Edits to a minibinder against a Chloroflexota peroxiredoxin

The starting design is an 80-residue minibinder that lays its β-strands and neighbouring loops against a helix and several loops of its target, a peroxiredoxin from Chloroflexota. The structures and binding effects described here are a prediction model's estimates, and none has been measured.

Target sequence: MEIGSPAFDFEIPDQHGHIHKLSDYAGKANVLLSFHVYSFTGGCTNQMIGFRAAYPEFKELNTKVLGISCDAQPTQAAYSTSLGNLPYPVLSDFHPKGQVSKEYDIYNEERGASNRGIFIMDINGIIQYIEIYPRAEDISIDHLLQVIKNLS

Starting binder sequence: QDYVLEDPTARVEDDDTLVLTDENGNEYRFAKSDIERGEDIPEIPGYEGKPAFSTNNYDVYQYFDEDEDRYVMLIRERDQ

This is the structural model for those sequences.
């Protein structure tokens, strides 16, 4: 998976059981995929809340925020509910486990989960940003917003 | 003492309690302040990975049942 390549398509449920197909956003919006390691962890919670706080700014930039991890759909429902109902979809890469994460070359086989990472696709579905983060605090929302502003 | 929840749903009561409801309407309550990922809790046969979350008294595991086309959570009590 490289910058300048078309993003691999997927079709998986969010925390509400609604199916999201990535290619449905092509021609309509930029997409930010936010991979977190495990739902219900402190670092991942800070990541999710950071995107919640900035969600209106991503919306203003015509950018769809999609959370994703290798947790089952009911786990994503419980997690989002416990955080006060997140305003963006949290996708379940669970059946089969890690299928999407493997296609994005972010799956950690020893952990059985994805590494933490951000992918940004432009309105044409082309990957324009890839970053793997050792810690959630390494994610700069302001930097991501600047990346998206430079796409247009 | 295991409780098997097929296609469970979730809600929050009183801003502090996570409630999981099974398909028969049985409710299982967890104080949000007690919830953490069970990273030190081992995997068990038939379920995918370590617990989705744990409390002091329970570990909650998950898998997808392909034969029934549904998600399953197992709430396992630790005091055994």
């Amino acid at each position: 998976m490289e910058i300048g390549s078309p993003a691999f398509d997927f079709e998986i449920p969010d925390q509400h059981g609604h199916i999201h197909k990535l290619s449905d956003y092509a021609g309509k919006a930029n997409v930010l995929l936010s991979f977190h390691v495990y739902s219900f962890t402190g670092g991942c919670t800070n990541q999710m809340i950071g995107f919640r706080a900035a969600y209106p700014e991503f919306k203003e930039l015509n950018t769809k925020v999609l959370g994703i991890s290798c947790d089952a759909q009911p786990t994503q429902a419980a997690y989002s509910t416990s955080l006060g109902n997140l305003p963006y979809p949290v996708l379940s890469d669970f059946h089969p486990k890690g299928q999407v994460s493997k296609e994005y070359d972010i799956y950690n086989e020893e952990r059985g989960a994805s590494n933490r990472g951000i992918f940004i696709m432009d309105i044409n579905g082309i990957i324009q940003y890839i970053e793997i983060y050792p810690r959630a605090e390494d994610i700069s929302i302001d930097h991501l917003l600047q990346v998206i502003k430079n796409l247009s | 003492q295991d409780y098997v929840l097929e296609d469970p749903t979730a809600r929050v009561e009183d801003d502090d309690t996570l409630v999981l409801t099974d398909e028969n309407g049985n409710e299982y309550r967890f104080a949000k302040s007690d919830i953490e990922r069970g990273e030190d809790i081992p995997e068990i046969p038939g379920y995918e990975g370590k617990p989705a979350f744990s409390t002091n008294n329970y570990d909650v595991y998950q898998y997808f049942d392909e034969d029934e086309d549904r998600y399953v959570m197992l709430i396992r009590e630790r005091d055994q």

Binder Pro8, Ala10, Val12, Ala52, Tyr71 and Met73 line the target helix between Gln73 and Thr81. Binder Leu18, Ile35 and Phe53 gather around target Phe40, and binder Arg37 forms a salt bridge with target Asp71. Binder Gln62 hydrogen-bonds to target Thr75 and the Ala72 backbone, while binder Glu48, Phe64 and Glu66 meet the target loop bearing Phe94 and His95. Each mutant is made from, and compared with, the baseline, meaning the best design so far. Below, residues belong to the binder unless assigned to the target.

Mutant 1. Changing glutamate 48 to isoleucine, glutamine 62 to arginine and tyrosine 63 to lysine is predicted to impair binding severely. In the baseline, Glu48 rests on target Phe94, Tyr63 grazes it, and strand residue Gln62 supplies hydrogen bonds. The mutant cannot be placed reliably. A long, charged arginine may not fit the glutamine's site, but the edits cannot be judged separately.

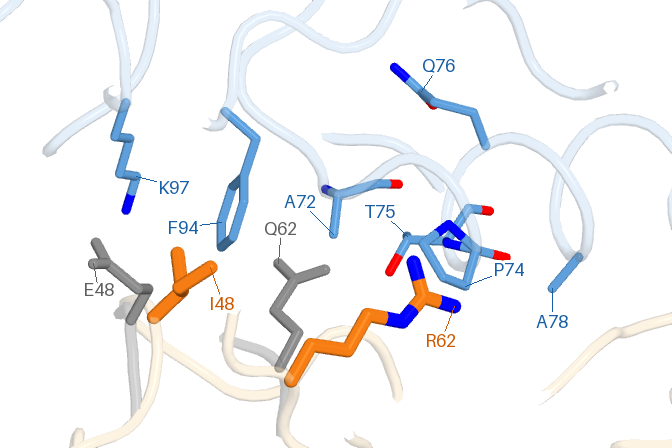
Glutamine 62 to arginine and glutamate 48 to isoleucine, overlaid on the baseline pose near target Ala72, Thr75 and Phe94, with old side chains gray, new ones orange and target residues blue. Throughout, dashed lines are the polar contacts of just the one model drawn; the text counts only contacts that most of the models share.

Mutant 2. Phenylalanine 64 to leucine is predicted to improve binding. The ring at this strand position lies against target His95, whereas leucine contacts target Phe94 and Lys97. The binder shifts: Ala10 leaves target Ala78 for Pro74 and a backbone hydrogen bond to Gln73, Leu18 reaches target Ala77, and Lys32 lets go of target Ser82. The smaller nonpolar side chain may allow better seating. This mutant becomes the baseline.

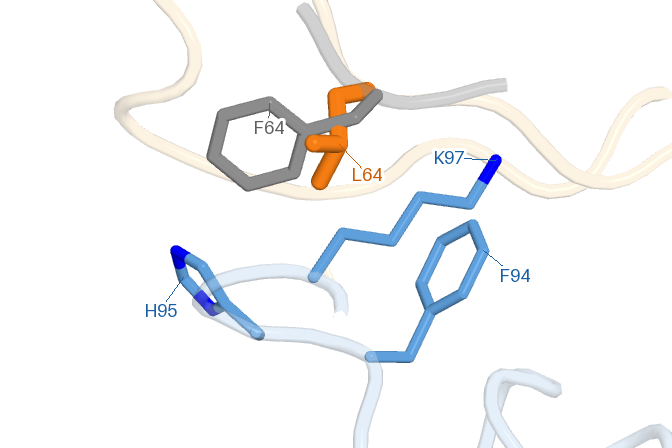
Phenylalanine 64 to leucine beside target Phe94, His95 and Lys97, with the old binder overlaid on the new pose.

Mutant 3. With lysine 50 changed to histidine, the design scores below the baseline. Lys50, on a strand, has no lasting target contact, and histidine reaches target Phe94. However, Ile41 loses target Thr41, Tyr71 loses target His95, and the salt bridge from Glu43 to target Arg116 breaks. These losses seem to outweigh the local gain, and Lys50 stays.

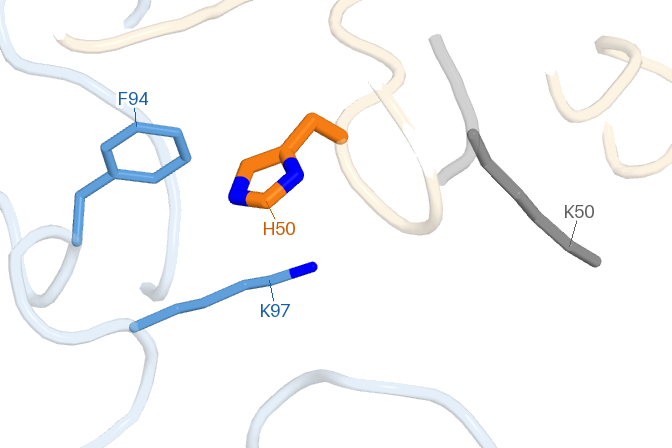
Lysine 50 to histidine near target Phe94 and Lys97, with the old binder overlaid on the new pose.

Mutant 4. Methionine 73 to leucine leaves predicted binding about the same. Both side chains reach from the strand to target Pro74, suggesting that either nonpolar shape can cover its ring. Elsewhere, the Glu68 backbone gains a hydrogen bond to target His95 and Leu20 loses target Pro74. Met73 is retained.

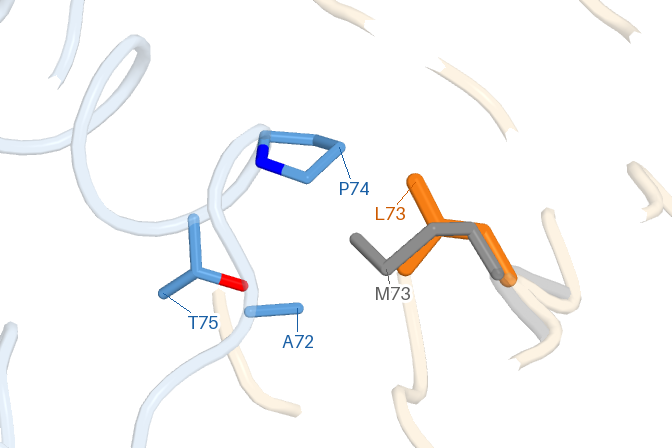
Methionine 73 to leucine beside target Ala72, Pro74 and Thr75.

Mutant 5. Isoleucine 41 to asparagine, glutamate 43 to valine and aspartate 69 to tyrosine make a design far less likely to bind, by the model. Loop residue Ile41 contacts target Thr41 and bonds to the Gly42 backbone, while asparagine only brushes target Arg111. Valine cannot reproduce Glu43's hydrogen bonds to target Thr41 and Cys44 or its salt bridge to Arg116. Tyr69 lacks Asp69's backbone bond to target His95. Any of these losses could contribute, and the edits are dropped.

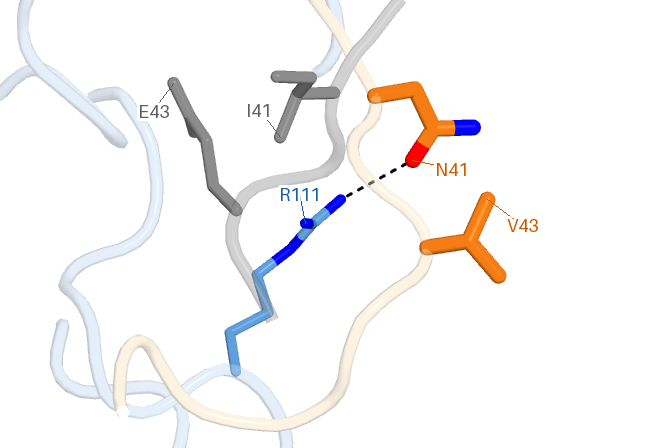
Glutamate 43 to valine and isoleucine 41 to asparagine near target Arg111, with the old binder overlaid on the new pose.

Mutant 6. The phenylalanine 53 to methionine mutant is predicted to bind much more weakly. From its strand, Phe53 spans target Phe40, Thr75 and Ala78, but methionine reaches only Phe40. The binder moves, giving up the Ala10 and Leu18 contacts gained in mutant 2. A broad, rigid ring probably fills the space between target loop and helix better than a flexible chain does. Phe53 stays.

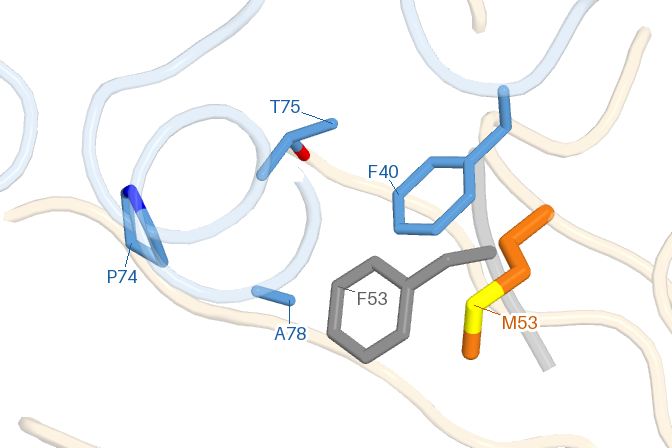
Phenylalanine 53 to methionine among target Phe40, Thr75 and Ala78.

Mutant 7. Together, glutamate 39 to alanine, glutamate 48 to lysine and leucine 64 to proline are predicted to improve binding. Ala39 keeps the backbone hydrogen bond to target Gly42, and neither residue at loop position 48 holds a target contact. Proline, like leucine, sits against target Phe94 and Lys97, and Met73 adds target Ala72. Altered charge or a stiffer backbone could help, though no edit can be credited alone. All three enter the baseline.

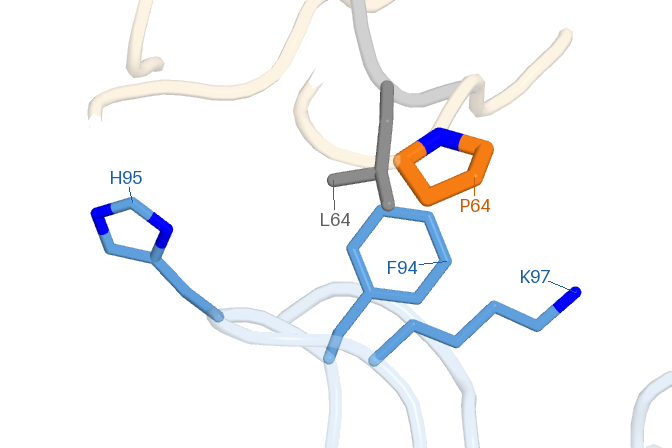
Leucine 64 to proline beside target Phe94, His95 and Lys97.

Mutant 8. Isoleucine 44 to valine scores about level with the baseline. This loop isoleucine only skims target Arg111, and the shorter valine makes no persistent contact. So marginal a contact apparently contributes little. The baseline is unchanged.

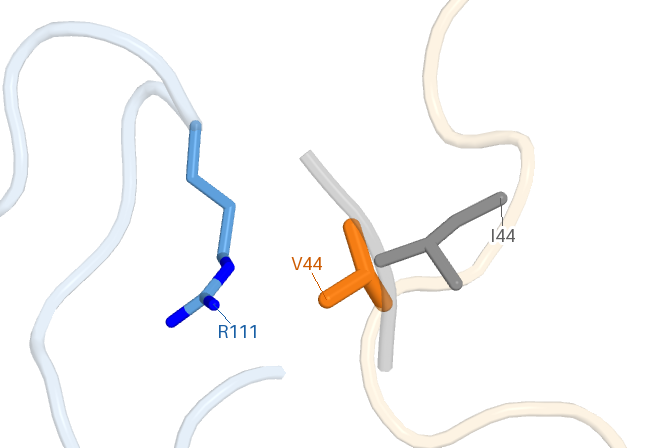
Isoleucine 44 to valine near target Arg111.

Mutant 9. Replacing alanine 10 with lysine, arginine 37 with tyrosine and glutamine 62 with histidine is predicted to impair binding greatly. In the baseline, Ala10 sits against target Gln73 and Pro74, Arg37 bonds to the target Ser82 backbone, and Gln62 bonds to target Asp71, Ala72 and Thr75. The model finds no dependable arrangement for the mutant. Lysine may crowd the helix, or histidine may miss the amide's partners. None of the edits is kept.

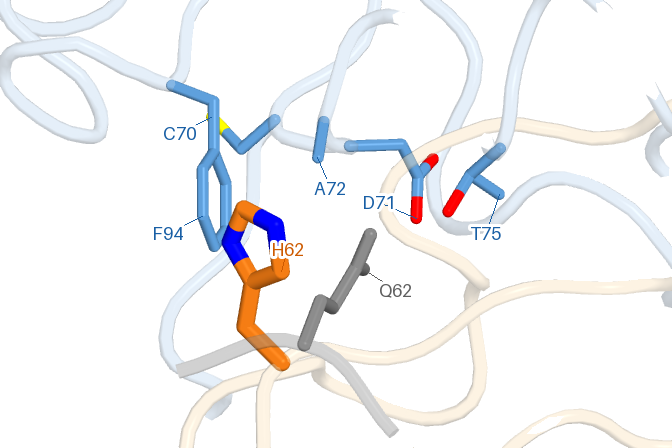
Glutamine 62 to histidine, overlaid on the baseline pose near target Asp71, Ala72 and Thr75.

Mutant 10. A design with proline 8 changed to serine, leucine 18 to lysine and tyrosine 63 to asparagine scores far below the baseline. Pro8 covers target Pro74, Leu18 covers target Ala77 and Ala78, and Tyr63 is at the fringe of target Phe94. The mutant's position is uncertain. Polar replacements plausibly suit the nonpolar helix face poorly, although their individual effects are unknown. The baseline stands.

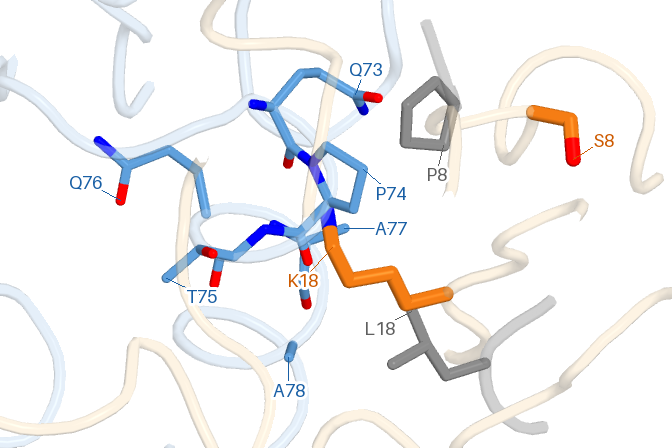
Leucine 18 to lysine and proline 8 to serine, overlaid on the baseline pose near target Pro74, Ala77 and Ala78.

Mutant 11. Proline 45 to lysine, aspartate 69 to phenylalanine and methionine 73 to isoleucine give much weaker predicted binding. The original residues contact target Glu110, His95 and the Ala72–Pro74 patch, respectively. No convincing complex emerges, so the cause is unresolved. The earlier tolerance of leucine at position 73 need not extend to β-branched isoleucine. The edits are discarded.

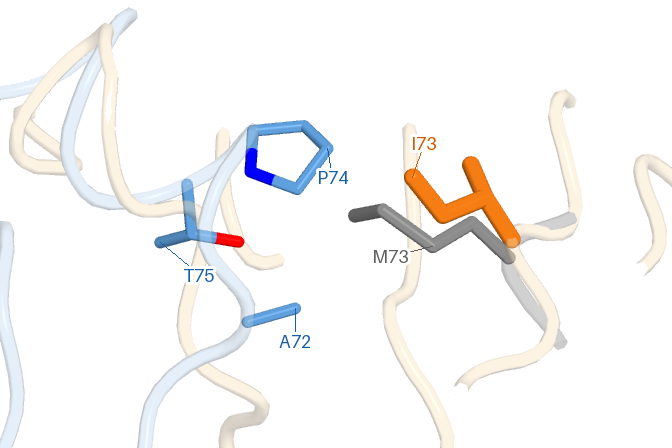
Methionine 73 to isoleucine, overlaid on the baseline pose near target Ala72, Pro74 and Thr75.

Mutant 12. With glutamate 43 changed to asparagine, alanine 52 to valine and glutamine 62 to phenylalanine, binding is far less likely, by the model. Asparagine lacks the charge that pairs Glu43 with target Arg116, valine adds bulk where Ala52 meets target Thr75, and phenylalanine cannot make Gln62's side-chain hydrogen bonds. Each is a possible cause, but the mutant has no well-defined pose to distinguish them. It is set aside.

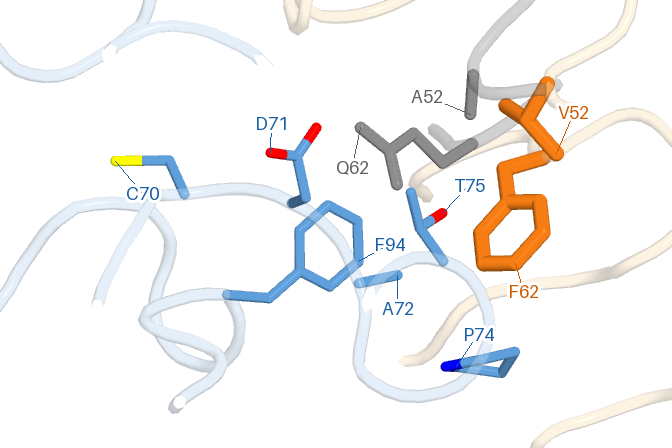
Glutamine 62 to phenylalanine and alanine 52 to valine near target Asp71, Ala72, Thr75 and Phe94.

Mutant 13. Glutamate 36 to valine is predicted to impair binding sharply. This loop glutamate hardly reaches target Phe40, and valine has no stable contact, yet the binder shifts and Tyr71 loses target His95. The local contacts do not explain so large an effect, which might arise from a change in loop shape. Glu36 remains.

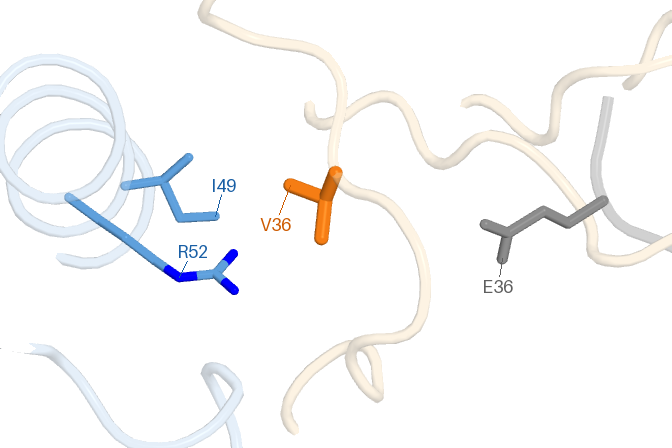
Glutamate 36 to valine with target Ile49 and Arg52, the old binder overlaid on the new pose.

Mutant 14. Changing glutamate 43 to methionine, proline 45 to arginine and phenylalanine 53 to aspartate puts the design's score far below the baseline's. The edits remove the charge facing target Arg116, the proline against target Glu110 and the ring against target Phe40. The model cannot settle on a placement. A carboxylate in the largely nonpolar site of Phe53 is probably costly, but it is not tested alone. The baseline is retained.

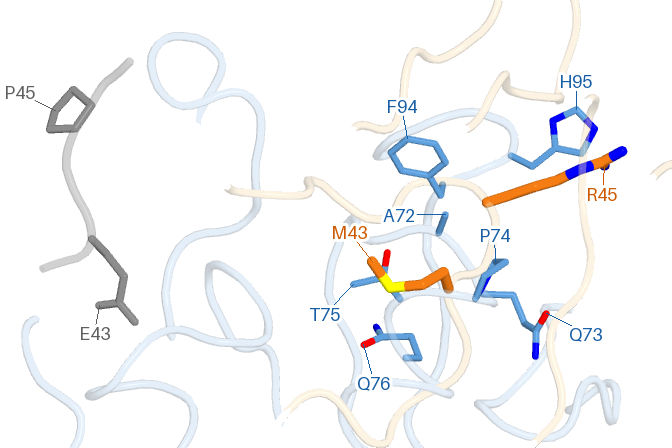
Glutamate 43 to methionine and proline 45 to arginine, overlaid on the baseline pose with target Ala72, Pro74, Phe94 and His95.

Mutant 15. Phenylalanine 53 to methionine, now on the baseline containing Pro64, is predicted to bind more weakly. Methionine holds target Phe40 and Ala78 this time but still misses Thr75. The penalty is smaller than in mutant 6, consistent with more of the ring's coverage being preserved. Phe53 is again kept.

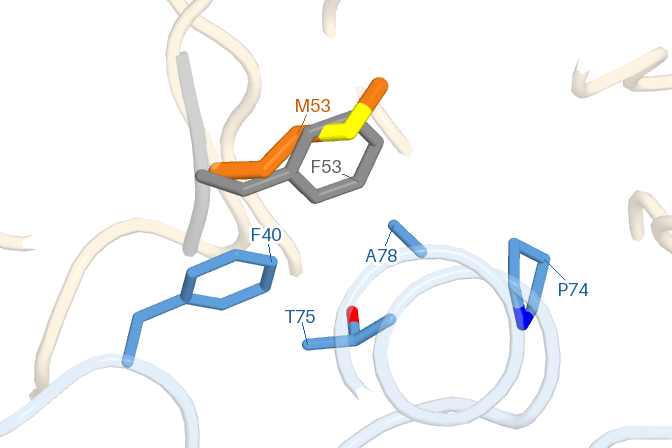
Phenylalanine 53 to methionine beside target Phe40, Pro74, Thr75 and Ala78.

Mutant 16. The glycine 38 to aspartate mutant is predicted to bind more tightly. Gly38 lightly touches target Phe40 and Thr41 from a loop, whereas aspartate has no consistent partner. Contacts therefore do not account for the gain, though replacing glycine may restrain the loop. Asp38 joins the baseline.

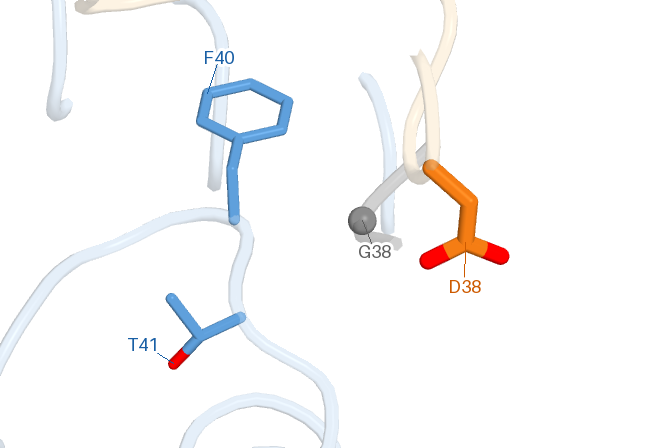
Glycine 38 to aspartate near target Phe40 and Thr41.

Mutant 17. Aspartate 15 to asparagine, leucine 20 to methionine and tyrosine 63 to asparagine are predicted to impair binding heavily. Leu20 rests on target Pro74, while Asp15 and Tyr63 only graze target Asn85 and Phe94. The mutant docks in no reliable way. Every mutant altering Tyr63 fares badly, so it may support the binder's fold, but it is never edited alone. These edits are not adopted.

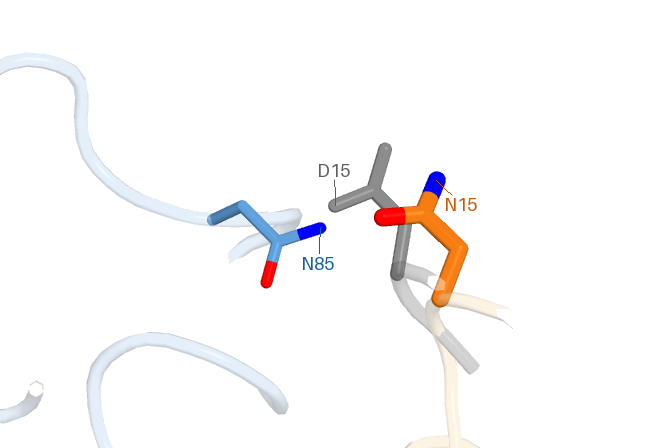
Aspartate 15 to asparagine, overlaid on the baseline pose near target Asn85.

Mutant 18. Proline 64 to glutamate makes the design much less likely to bind, by the model. Glutamate keeps contact with target Phe94 and forms a hydrogen bond to target His95, but loses target Lys97. Alongside the phenylalanine and leucine results, this suggests that the site prefers a modestly sized nonpolar residue, and that a hydrogen bond does not repay placing a charge there. Pro64 stays.

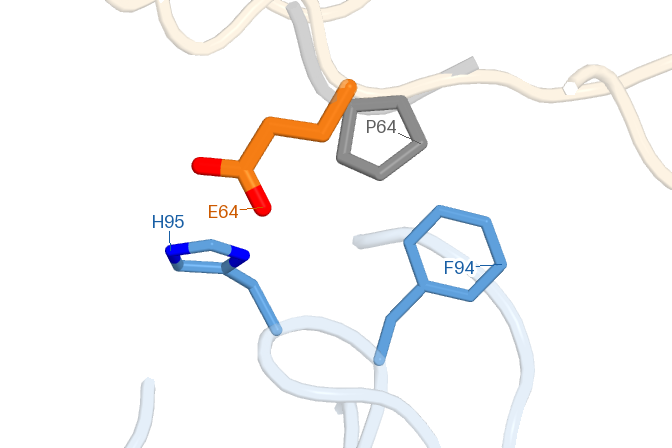
Proline 64 to glutamate beside target Phe94 and His95, with the old binder overlaid on the new pose.

The best design is mutant 16, which carries Asp38, Ala39, Lys48 and Pro64. It scores far above the starting design, and its interface is predicted with confidence.

Final binder sequence: QDYVLEDPTARVEDDDTLVLTDENGNEYRFAKSDIERDADIPEIPGYKGKPAFSTNNYDVYQYPDEDEDRYVMLIRERDQ

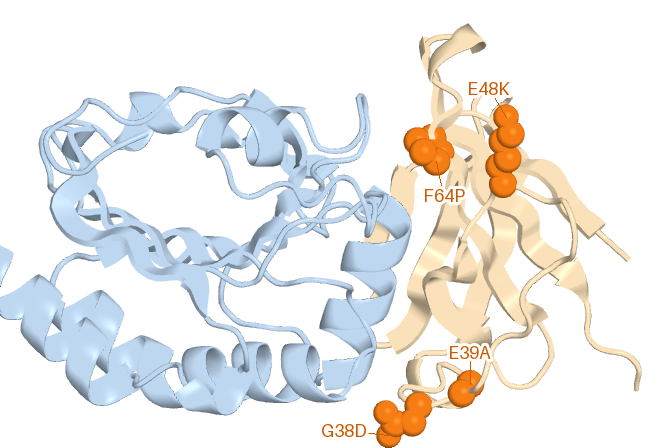
The whole final complex, with the target pale blue, the binder pale orange and side chains that differ from the start as orange spheres.

Against this target, the predictions favor nonpolar coverage of the helix. Pro8, Ala10, Leu20, Tyr71 and Met73 surround target Pro74, with leucine also tolerated at position 73. Leu18 covers target Ala77 and Ala78, and Ala52 meets target Thr75. Position 53 does best with a phenylalanine ring joining target Phe40, Thr75 and Ala78, while Ile35 and Arg37 also contact Phe40. Beside target Phe94 and Lys97, position 64 favors leucine or proline.

The final model's polar anchors are the backbone bonds from Ala10 to target Gln73 and from Asp69 to target His95, together with the Gln62 bonds to target Asp71, Ala72 and Thr75. Glutamine is the prudent choice at position 62, although its replacements are tested only in combination. Away from the main contacts, the predictions favor aspartate over glycine at position 38. They disfavor methionine at 53, glutamate at 64, histidine at 50 and valine at 36, and they caution against accepting a new local contact at the expense of existing ones.